User: The target is bacterial guanylate kinase: MSIGKIIVICAPSGTGKSTLIKKVKAEFTELIESVSYTTRPIREGEQNGVAYNFIDEKTFLEMKDDNEFLEWAKVHSNYYGTSKSFVESELEKGKNLLFDLDVQGADSFKAYFGDKAQIIFIAPPSIVELEKRLRGRGTDSTGVIQIRLENAKREVLRKDDYDFCVKNEELEVAFNDLKDVITKILNS

The starting minibinder is: MSKFTEEELAQKYREYFKKDGYTDVQIYGVSSSRRRDALLDIVLENGLTIEDNKAVIDDIANQ

In silico complex, binder last:
């Protein structure tokens, strides 16, 4: 049984990544998603090991100090992290994994896993089109939009640094392109 | 109230991260799954239902 692969999808904010990820999950049901660790209290109706592995803060900080996380964050006074050992174990079983990460997370995964991690960058059609999308939504101030655009410009300059690039101009075209890329990765 | 406007929920979302010192750049780099989890948490903390807020959650999460 060959070692599994990691598929990481990253994109600038506002590029429509979430919609494409939803379609990918529906098309490629065999892809495993990592179950993150969190110190957030379990909600009514949740099960441990499904959305998250719920642990206490002491345990999380011990794992962090032991370098057990590929990536971690503190959000709303709670910690979230992705276990190195979980990902390695699933790859050794031949499972293929799907990750929805920011650019920094994608870089970390590529650095740690090398060729086992295949990074797909979703690009907007242009920065001009991204700006139109962000301003048209009306949910952000002018200052916030400018920050998002400057961050997106830096990320787009790096598009050729990743293993694949898919432009999201038209959703169905982008999804078909993404499908082709994922299929290539899984057959490689 | 029974549901957030898109503007109200977007503002709550930004505040949600800023309590832990996130910059605007970091907030807009958060993964889609963590964004959705944050939006669900905000709606529930405000005593509202996910059903009443599904459309606005989806709109912000899919940015």
């Amino acid at each position: 049984m060959s070692i599994g692969k990691i598929i990481v999808i990253c994109a600038p904010s506002g590029t429509g990544k979430s919609t494409l990820i939803k379609k990918v999950k529906a098309e490629f049901t065999e892809l495993i998603e990592s179950v993150s660790y969190t110190t957030r209290p379990i909600r009514e109706g949740e099960q441990n090991g499904v959305a998250y592995n719920f642990i206490d803060e002491k345990t999380f900080l011990e794992m962090k100090d032991d370098n057990e996380f590929l990536e971690w964050a503190k959000v709303h006074s709670n910690y979230y992290g992705t276990s190195k050992s979980f990902v390695e174990s699933e790859l050794e079983k031949g499972k293929n994994l799907l990750f929805d990460l920011d650019v920094q997370g994608a870089d970390s995964f590529k650095a740690y896993f090398g060729d086992k991690a295949q990074i797909i960058f979703i690009a907007p059609p242009s920065i001009v089109e991204l700006e139109k999308r962000l301003r048209g939504r009306g949910t952000d101030s002018t200052g916030v939009i400018q920050i998002r655009l400057e961050n997106a410009k830096r990320e787009v300059l790096r598009k050729d640094d990743y293993d694949f690039c898919v432009k999201n101009e038209e959703l169905e075209v982008a999804f078909n392109d993404l499908k082709d890329v994922i299929t290539k990765i899984l057959n490689s | 109230m029974s549901k957030f406007t898109e503007e109200e929920l977007a503002q709550k979302y930004r505040e949600y991260f800023k309590k832990d010192g996130y910059t605007d750049v970091q907030i807009y780099g958060v993964s889609s799954s963590r964004r959705r989890d944050a939006l669900l948490d905000i709606v529930l903390e405000n005593g509202l239902t996910i059903e009443d807020n599904k459309a606005v959650i989806d709109d912000i999460a899919n940015q």

All structures and effects on binding here are computed predictions, not measurements.

Binder Asp59 only grazes target Arg137. Is aspartate 59 to tyrosine likely to harm binding?

Reply: No, it is predicted to be neutral. Tyr59 hydrogen bonds to the target's Arg137 backbone and rests on Thr139, but binder Glu6 loses its salt bridge, perhaps cancelling the gain. The starting design remains the template, the best so far, on which each candidate is built.

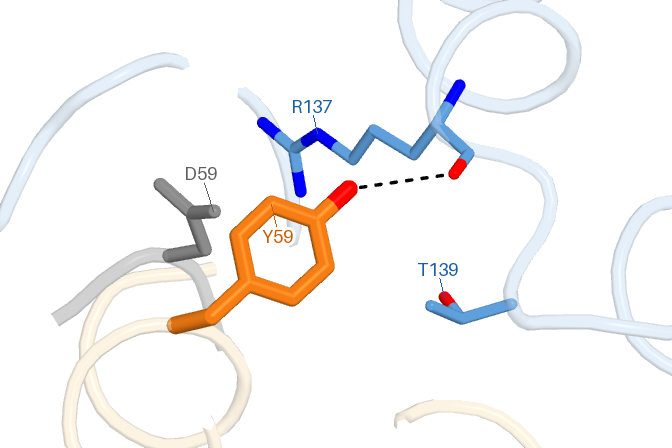
Aspartate 59 to tyrosine, with the old side chain gray, the new one orange, and target Arg137 and Thr139 blue. In every panel, a dashed line is a polar contact in that particular model; the text follows the consensus of the predictions, so the two can differ.

User: Binder Glu6 pairs with target Arg137 and touches Thr139. Is glutamate 6 to glutamine deleterious?

Reply: No, predicted binding is about the same, so the template stays. Gln6 still touches Thr139, and the lost salt bridge seems dispensable.

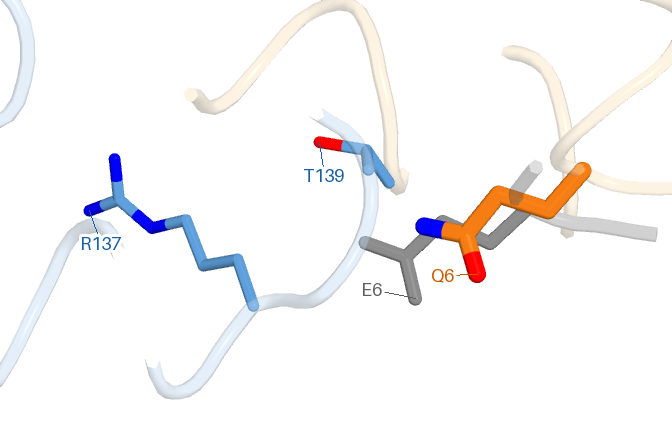
Glutamate 6 to glutamine, beside target Arg137 and Thr139.

User: Binder Phe17 touches target Val75, Asp20 contacts Val75, His76 and Ser77, and Asp24 touches Ile147. Do phenylalanine 17 to tyrosine, aspartate 20 to serine and aspartate 24 to asparagine together improve complementarity?

Reply: No, predicted binding worsens, and the template stays. The candidate cannot be placed reliably, and no single mutation can be blamed.

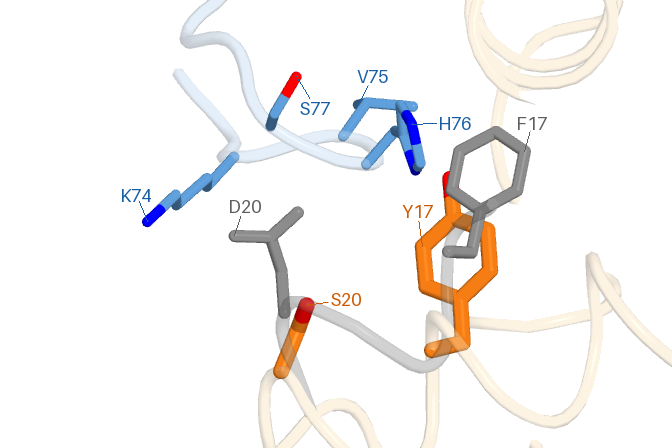
Aspartate 20 to serine and phenylalanine 17 to tyrosine, near target Val75, His76 and Ser77.

User: Ser31, in a binder loop, lies against target Asp100. What is the expected outcome of serine 31 to arginine?

Reply: Binding is expected to improve greatly, and this becomes the template. Arg31 forms a salt bridge with target Glu71, hydrogen bonds to Thr82 and the Asp100 backbone, and rests on Leu101. Its length and positive charge probably suit this acidic site.

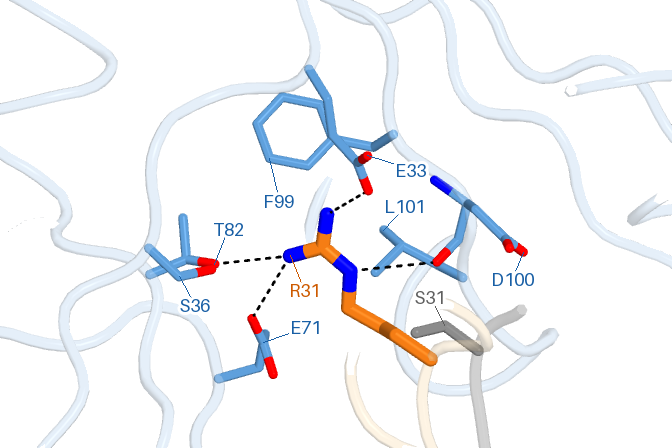
Serine 31 to arginine, among target Glu71, Thr82, Asp100 and Leu101.

User: Asp37, in the binder's third helix, forms salt bridges with target Arg40 and Arg43 and hydrogen bonds with Tyr52 and Tyr80. Is aspartate 37 to tyrosine likely to be harmful?

Reply: Yes, it is predicted to be very harmful and is dropped. No dependable complex emerges, plausibly because a bulky neutral ring cannot replace a carboxylate beside these arginines.

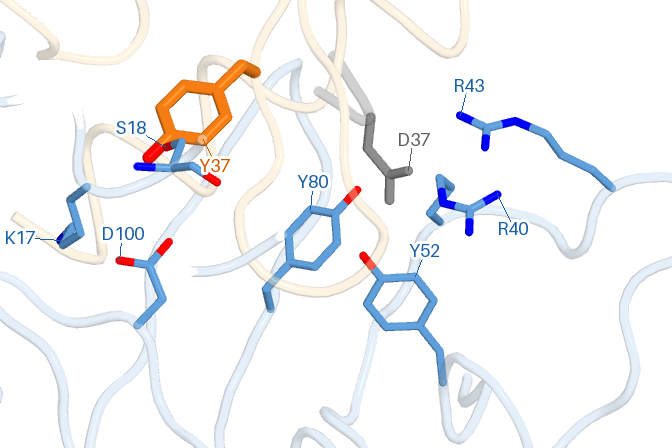
Aspartate 37 to tyrosine, overlaid on the template's pose by target Arg40, Arg43, Tyr52 and Tyr80.

User: Binder Arg34 pairs with target Glu71, hydrogen bonds to Ser36 and touches Tyr80. Is arginine 34 to valine deleterious?

Reply: No, it is modelled as neutral, leaving the template unchanged. Val34 sits against target Val75 and Tyr80, while binder Arg31 picks up a hydrogen bond to Ser36, which may compensate.

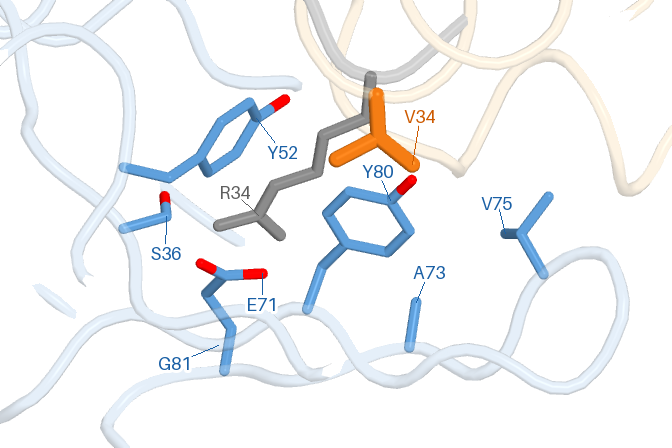
Arginine 34 to valine, near target Ser36, Glu71, Val75 and Tyr80.

User: Binder Arg14 engages target Asp140 and the Thr139 backbone, Ile27 has no stable partner, and Gly29 brushes Asp102. Do arginine 14 to tyrosine, isoleucine 27 to phenylalanine and glycine 29 to asparagine improve complementarity?

Reply: No, predicted binding worsens sharply, so none is kept. Asn29 reaches target Asp102 and Asn151, but neither new ring finds a lasting contact. Target Asp140 loses its bonds to binder Arg14 and Tyr28, which may contribute.

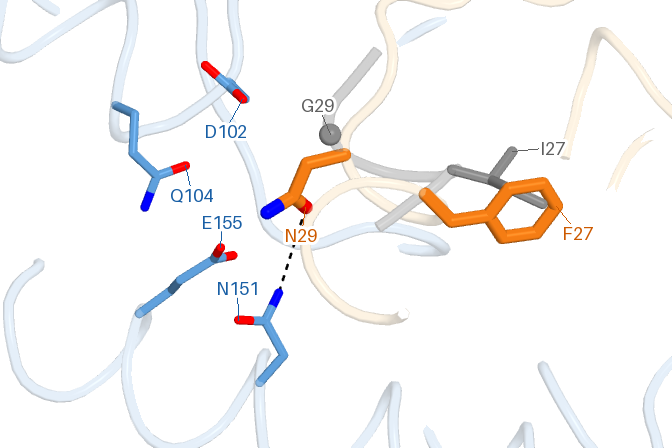
Glycine 29 to asparagine and isoleucine 27 to phenylalanine, with target Asp102 and Asn151.

User: Binder Arg14 pairs with target Asp140, Phe17 touches Val75, and Asp37 holds Arg40 and Arg43. What is expected from arginine 14 to tyrosine, phenylalanine 17 to tyrosine and aspartate 37 to glutamate?

Reply: Greatly diminished binding is expected, so the template stands. The candidate's placement is too uncertain for contacts to explain the loss.

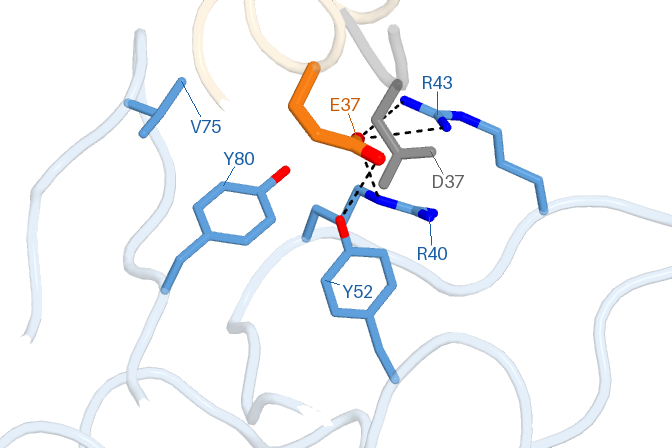
Aspartate 37 to glutamate, near target Arg40, Arg43, Tyr52 and Tyr80.

User: Tyr16, in the binder's first helix, leans on target His76. Is tyrosine 16 to histidine likely to be harmful?

Reply: Yes, the predicted harm is large, and it is dropped. His16 still touches His76 and adds a hydrogen bond, so its own contacts do not explain this. Binder Asp20 does lose its hydrogen bonds to the target's His76 and Ser77 backbone, which might matter.

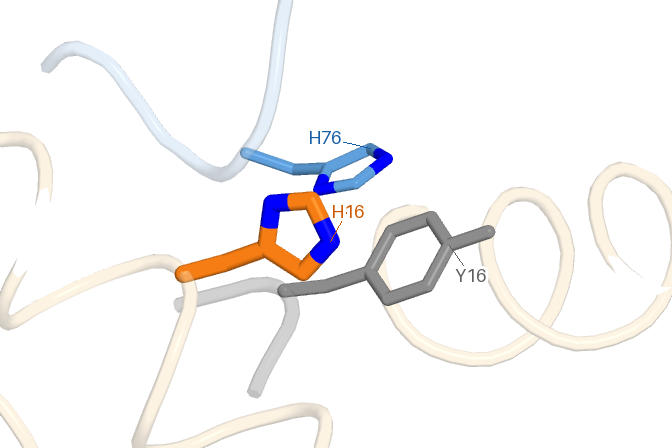
Tyrosine 16 to histidine, beside target His76.

User: Tyr28, in the binder's second helix, touches target Ser13 and hydrogen bonds to Asp140 and Arg148. Is tyrosine 28 to threonine deleterious?

Reply: Yes, it is computed to be strongly deleterious and is not kept. No reliable arrangement is found, and threonine is probably too short to span these partners.

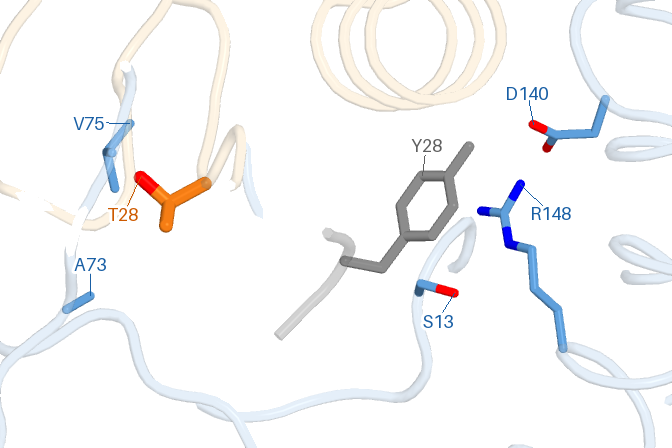
Tyrosine 28 to threonine, overlaid on the template's pose by target Ser13, Asp140 and Arg148.

User: In this template, binder Glu6 simply rests on target Thr139. Does glutamate 6 to lysine improve complementarity?

Reply: No, modelled binding is far worse, so glutamate stays. The complex is uncertain, but repulsion from nearby target Arg137 is a possible cause.

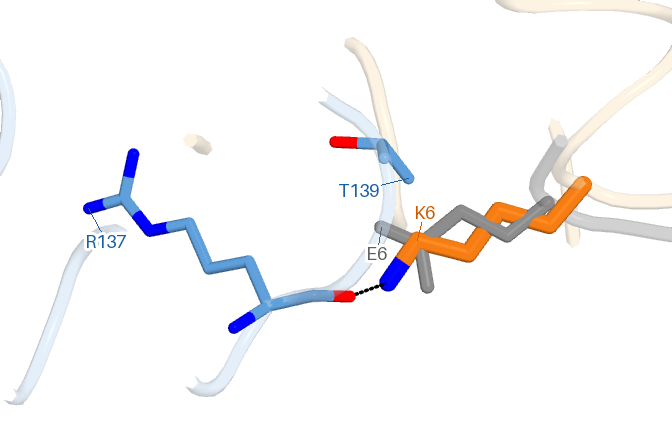
Glutamate 6 to lysine, with target Arg137 and Thr139.

User: Binder Asp37 sits among target Arg40, Arg43, Tyr52 and Tyr80. What is expected from aspartate 37 to glutamate alone?

Reply: Much weaker binding is predicted, with no trustworthy placement, so aspartate stays. Glutamate keeps the charge but adds a methylene group, suggesting that this site also demands a precise length.

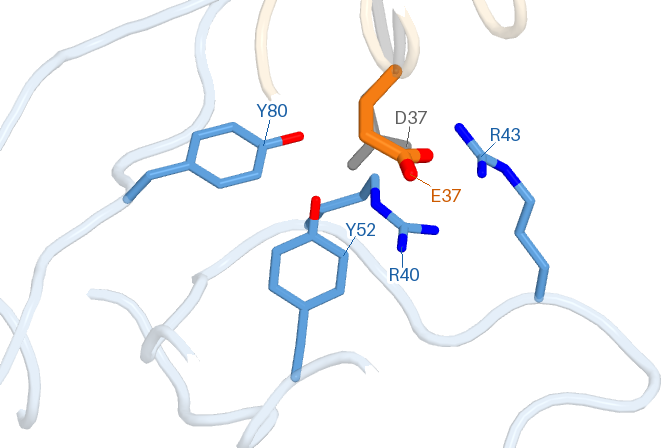
Aspartate 37 to glutamate, overlaid on the template's pose by target Arg40, Arg43, Tyr52 and Tyr80.

User: Binder Phe17 touches target Val75, Arg31 pairs with Glu71, and Asn62 touches Ser18. Are phenylalanine 17 to tyrosine, arginine 31 to tryptophan and asparagine 62 to aspartate likely to be harmful?

Reply: Yes, together they are predicted to be very harmful, and none is kept. The bound geometry is unresolved. Losing the Arg31 network is a plausible cause, though it is not isolated here.

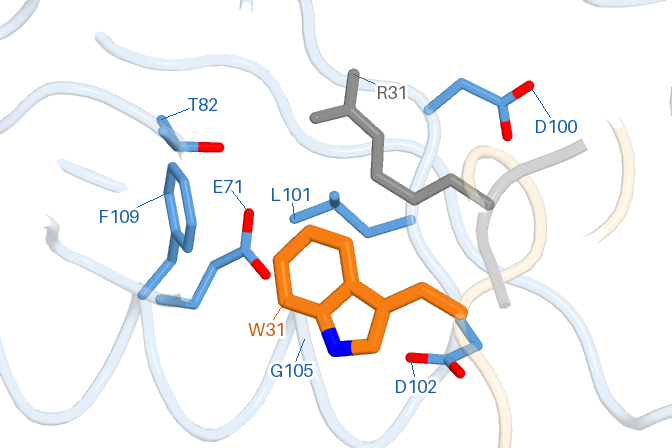
Arginine 31 to tryptophan, among target Glu71, Thr82, Asp100 and Leu101.

User: Leu40, in the binder's third helix, lies against target Arg43. Is leucine 40 to glutamate deleterious?

Reply: No, it is predicted to be advantageous and gives the new template. Glu40 forms a salt bridge with Arg43, which also gains contact with binder Leu44 but loses its bridge to Asp37. An acid probably complements this basic patch better than leucine.

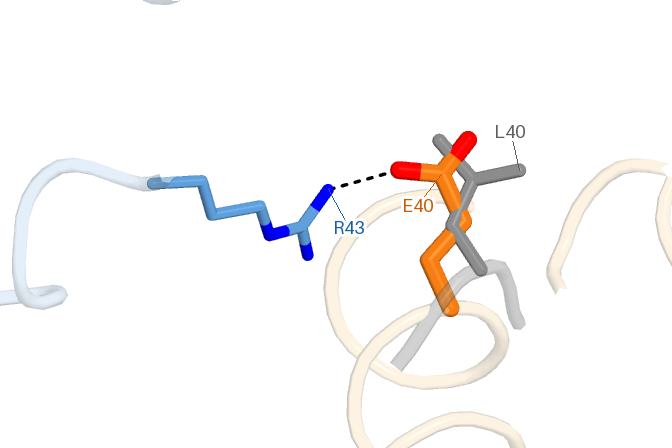
Leucine 40 to glutamate, beside target Arg43.

User: Binder Tyr16 touches target His76, Arg34 contacts Ser36, Glu71 and Tyr80, and Leu44 touches Arg43. Do tyrosine 16 to serine, arginine 34 to tyrosine and leucine 44 to aspartate improve complementarity?

Reply: Yes, predicted binding improves, and all three enter the template. Ser16 hydrogen bonds to His76, Tyr34 hydrogen bonds to Ser36 and Glu71 while resting on Tyr80, and Asp44 has no consistent partner. The new polar contacts may help, but no mutation can be credited alone.

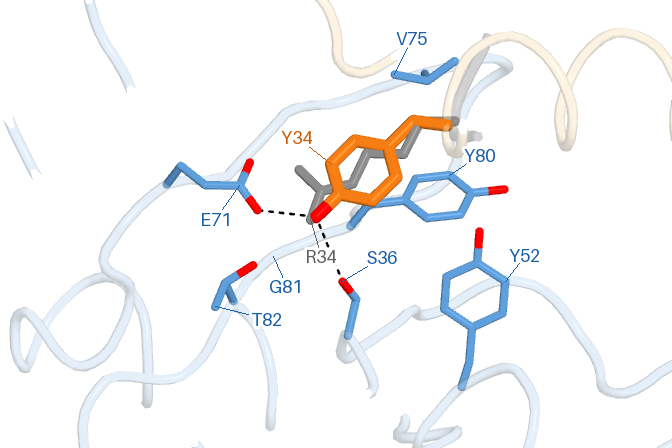
Arginine 34 to tyrosine, near target Ser36, Glu71 and Tyr80.

User: Binder Val25 meets Val144 and Ile147 on a target helix. What is the expected outcome of valine 25 to alanine?

Reply: Binding is expected to be about unchanged, and the template stays. Ala25 retains only the Ile147 contact, which apparently suffices.

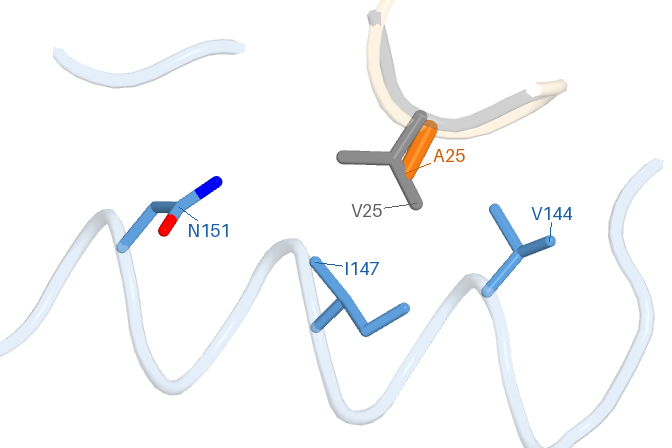
Valine 25 to alanine, near target Val144 and Ile147.

User: Binder Glu6 now only skims target Thr139. Is glutamate 6 to leucine likely to be harmful?

Reply: No, it is predicted to be neutral and is not carried forward. Leu6 settles against Thr139 and binder Asp59 pairs with target Arg137, but these contacts seem to add little.

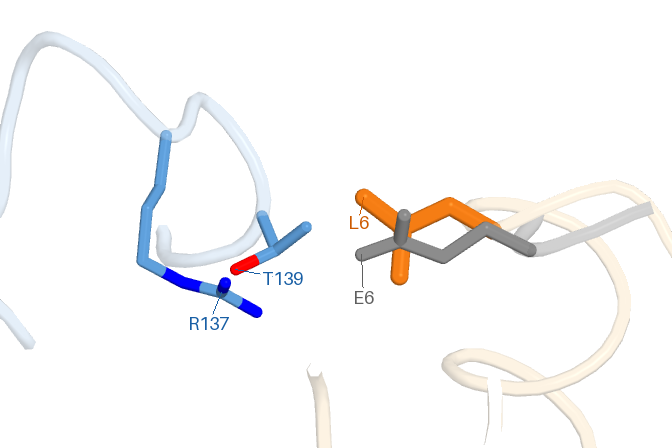
Glutamate 6 to leucine, beside target Arg137 and Thr139.

User: The binder's C-terminal Gln63 touches target Arg137 and hydrogen bonds to Thr139 and, through its backbone, Arg148. Is glutamine 63 to methionine deleterious?

Reply: Yes, it is predicted to be deleterious, so glutamine stays. Met63 still contacts these residues and adds a backbone hydrogen bond to target Gly14. It loses the hydrogen bond to Thr139, which may outweigh that gain.

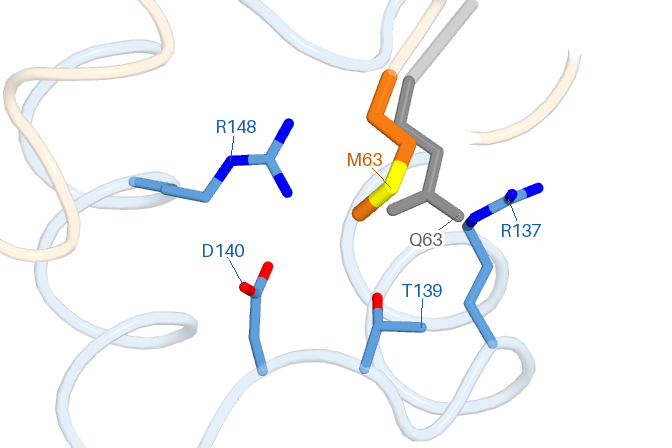
Glutamine 63 to methionine, near target Arg137, Thr139 and Arg148.

User: Which candidate ranks highest overall?

Reply: It combines Ser16, Arg31, Tyr34, Glu40 and Asp44, and is predicted to bind far better than the start, with a confidently modelled interface.

Its sequence is: MSKFTEEELAQKYRESFKKDGYTDVQIYGVRSSYRRDALEDIVDENGLTIEDNKAVIDDIANQ

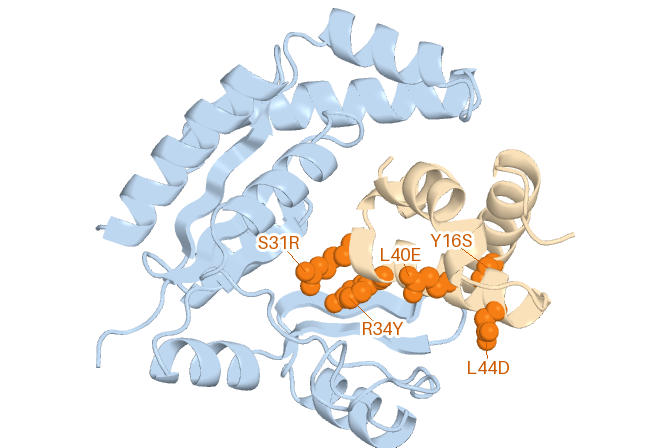
The whole complex, with the target pale blue, the binder pale orange and side chains that differ from the start as orange spheres.

User: What does this target want from a binder?

Reply: The predictions favor a long, positive side chain at binder position 31 to reach target Glu71, and acids facing the target's Arg40 and Arg43 patch: specifically aspartate at 37, supported by glutamate at 40. They also favor tyrosine at 28, spanning target Asp140 and Arg148, and polar glutamine over methionine at 63.

Binder position 34 accepts arginine or valine, and tyrosine does well there alongside Ser16 and Asp44. Positions 6, 25 and 59 tolerate the uncharged replacements tried.

The predictions argue against lengthening or enlarging Asp37, shortening Tyr28, and placing lysine at 6 or histidine at 16. Tyrosine at 14 or 17 appears only in unfavorable combinations, so its own effect remains uncertain.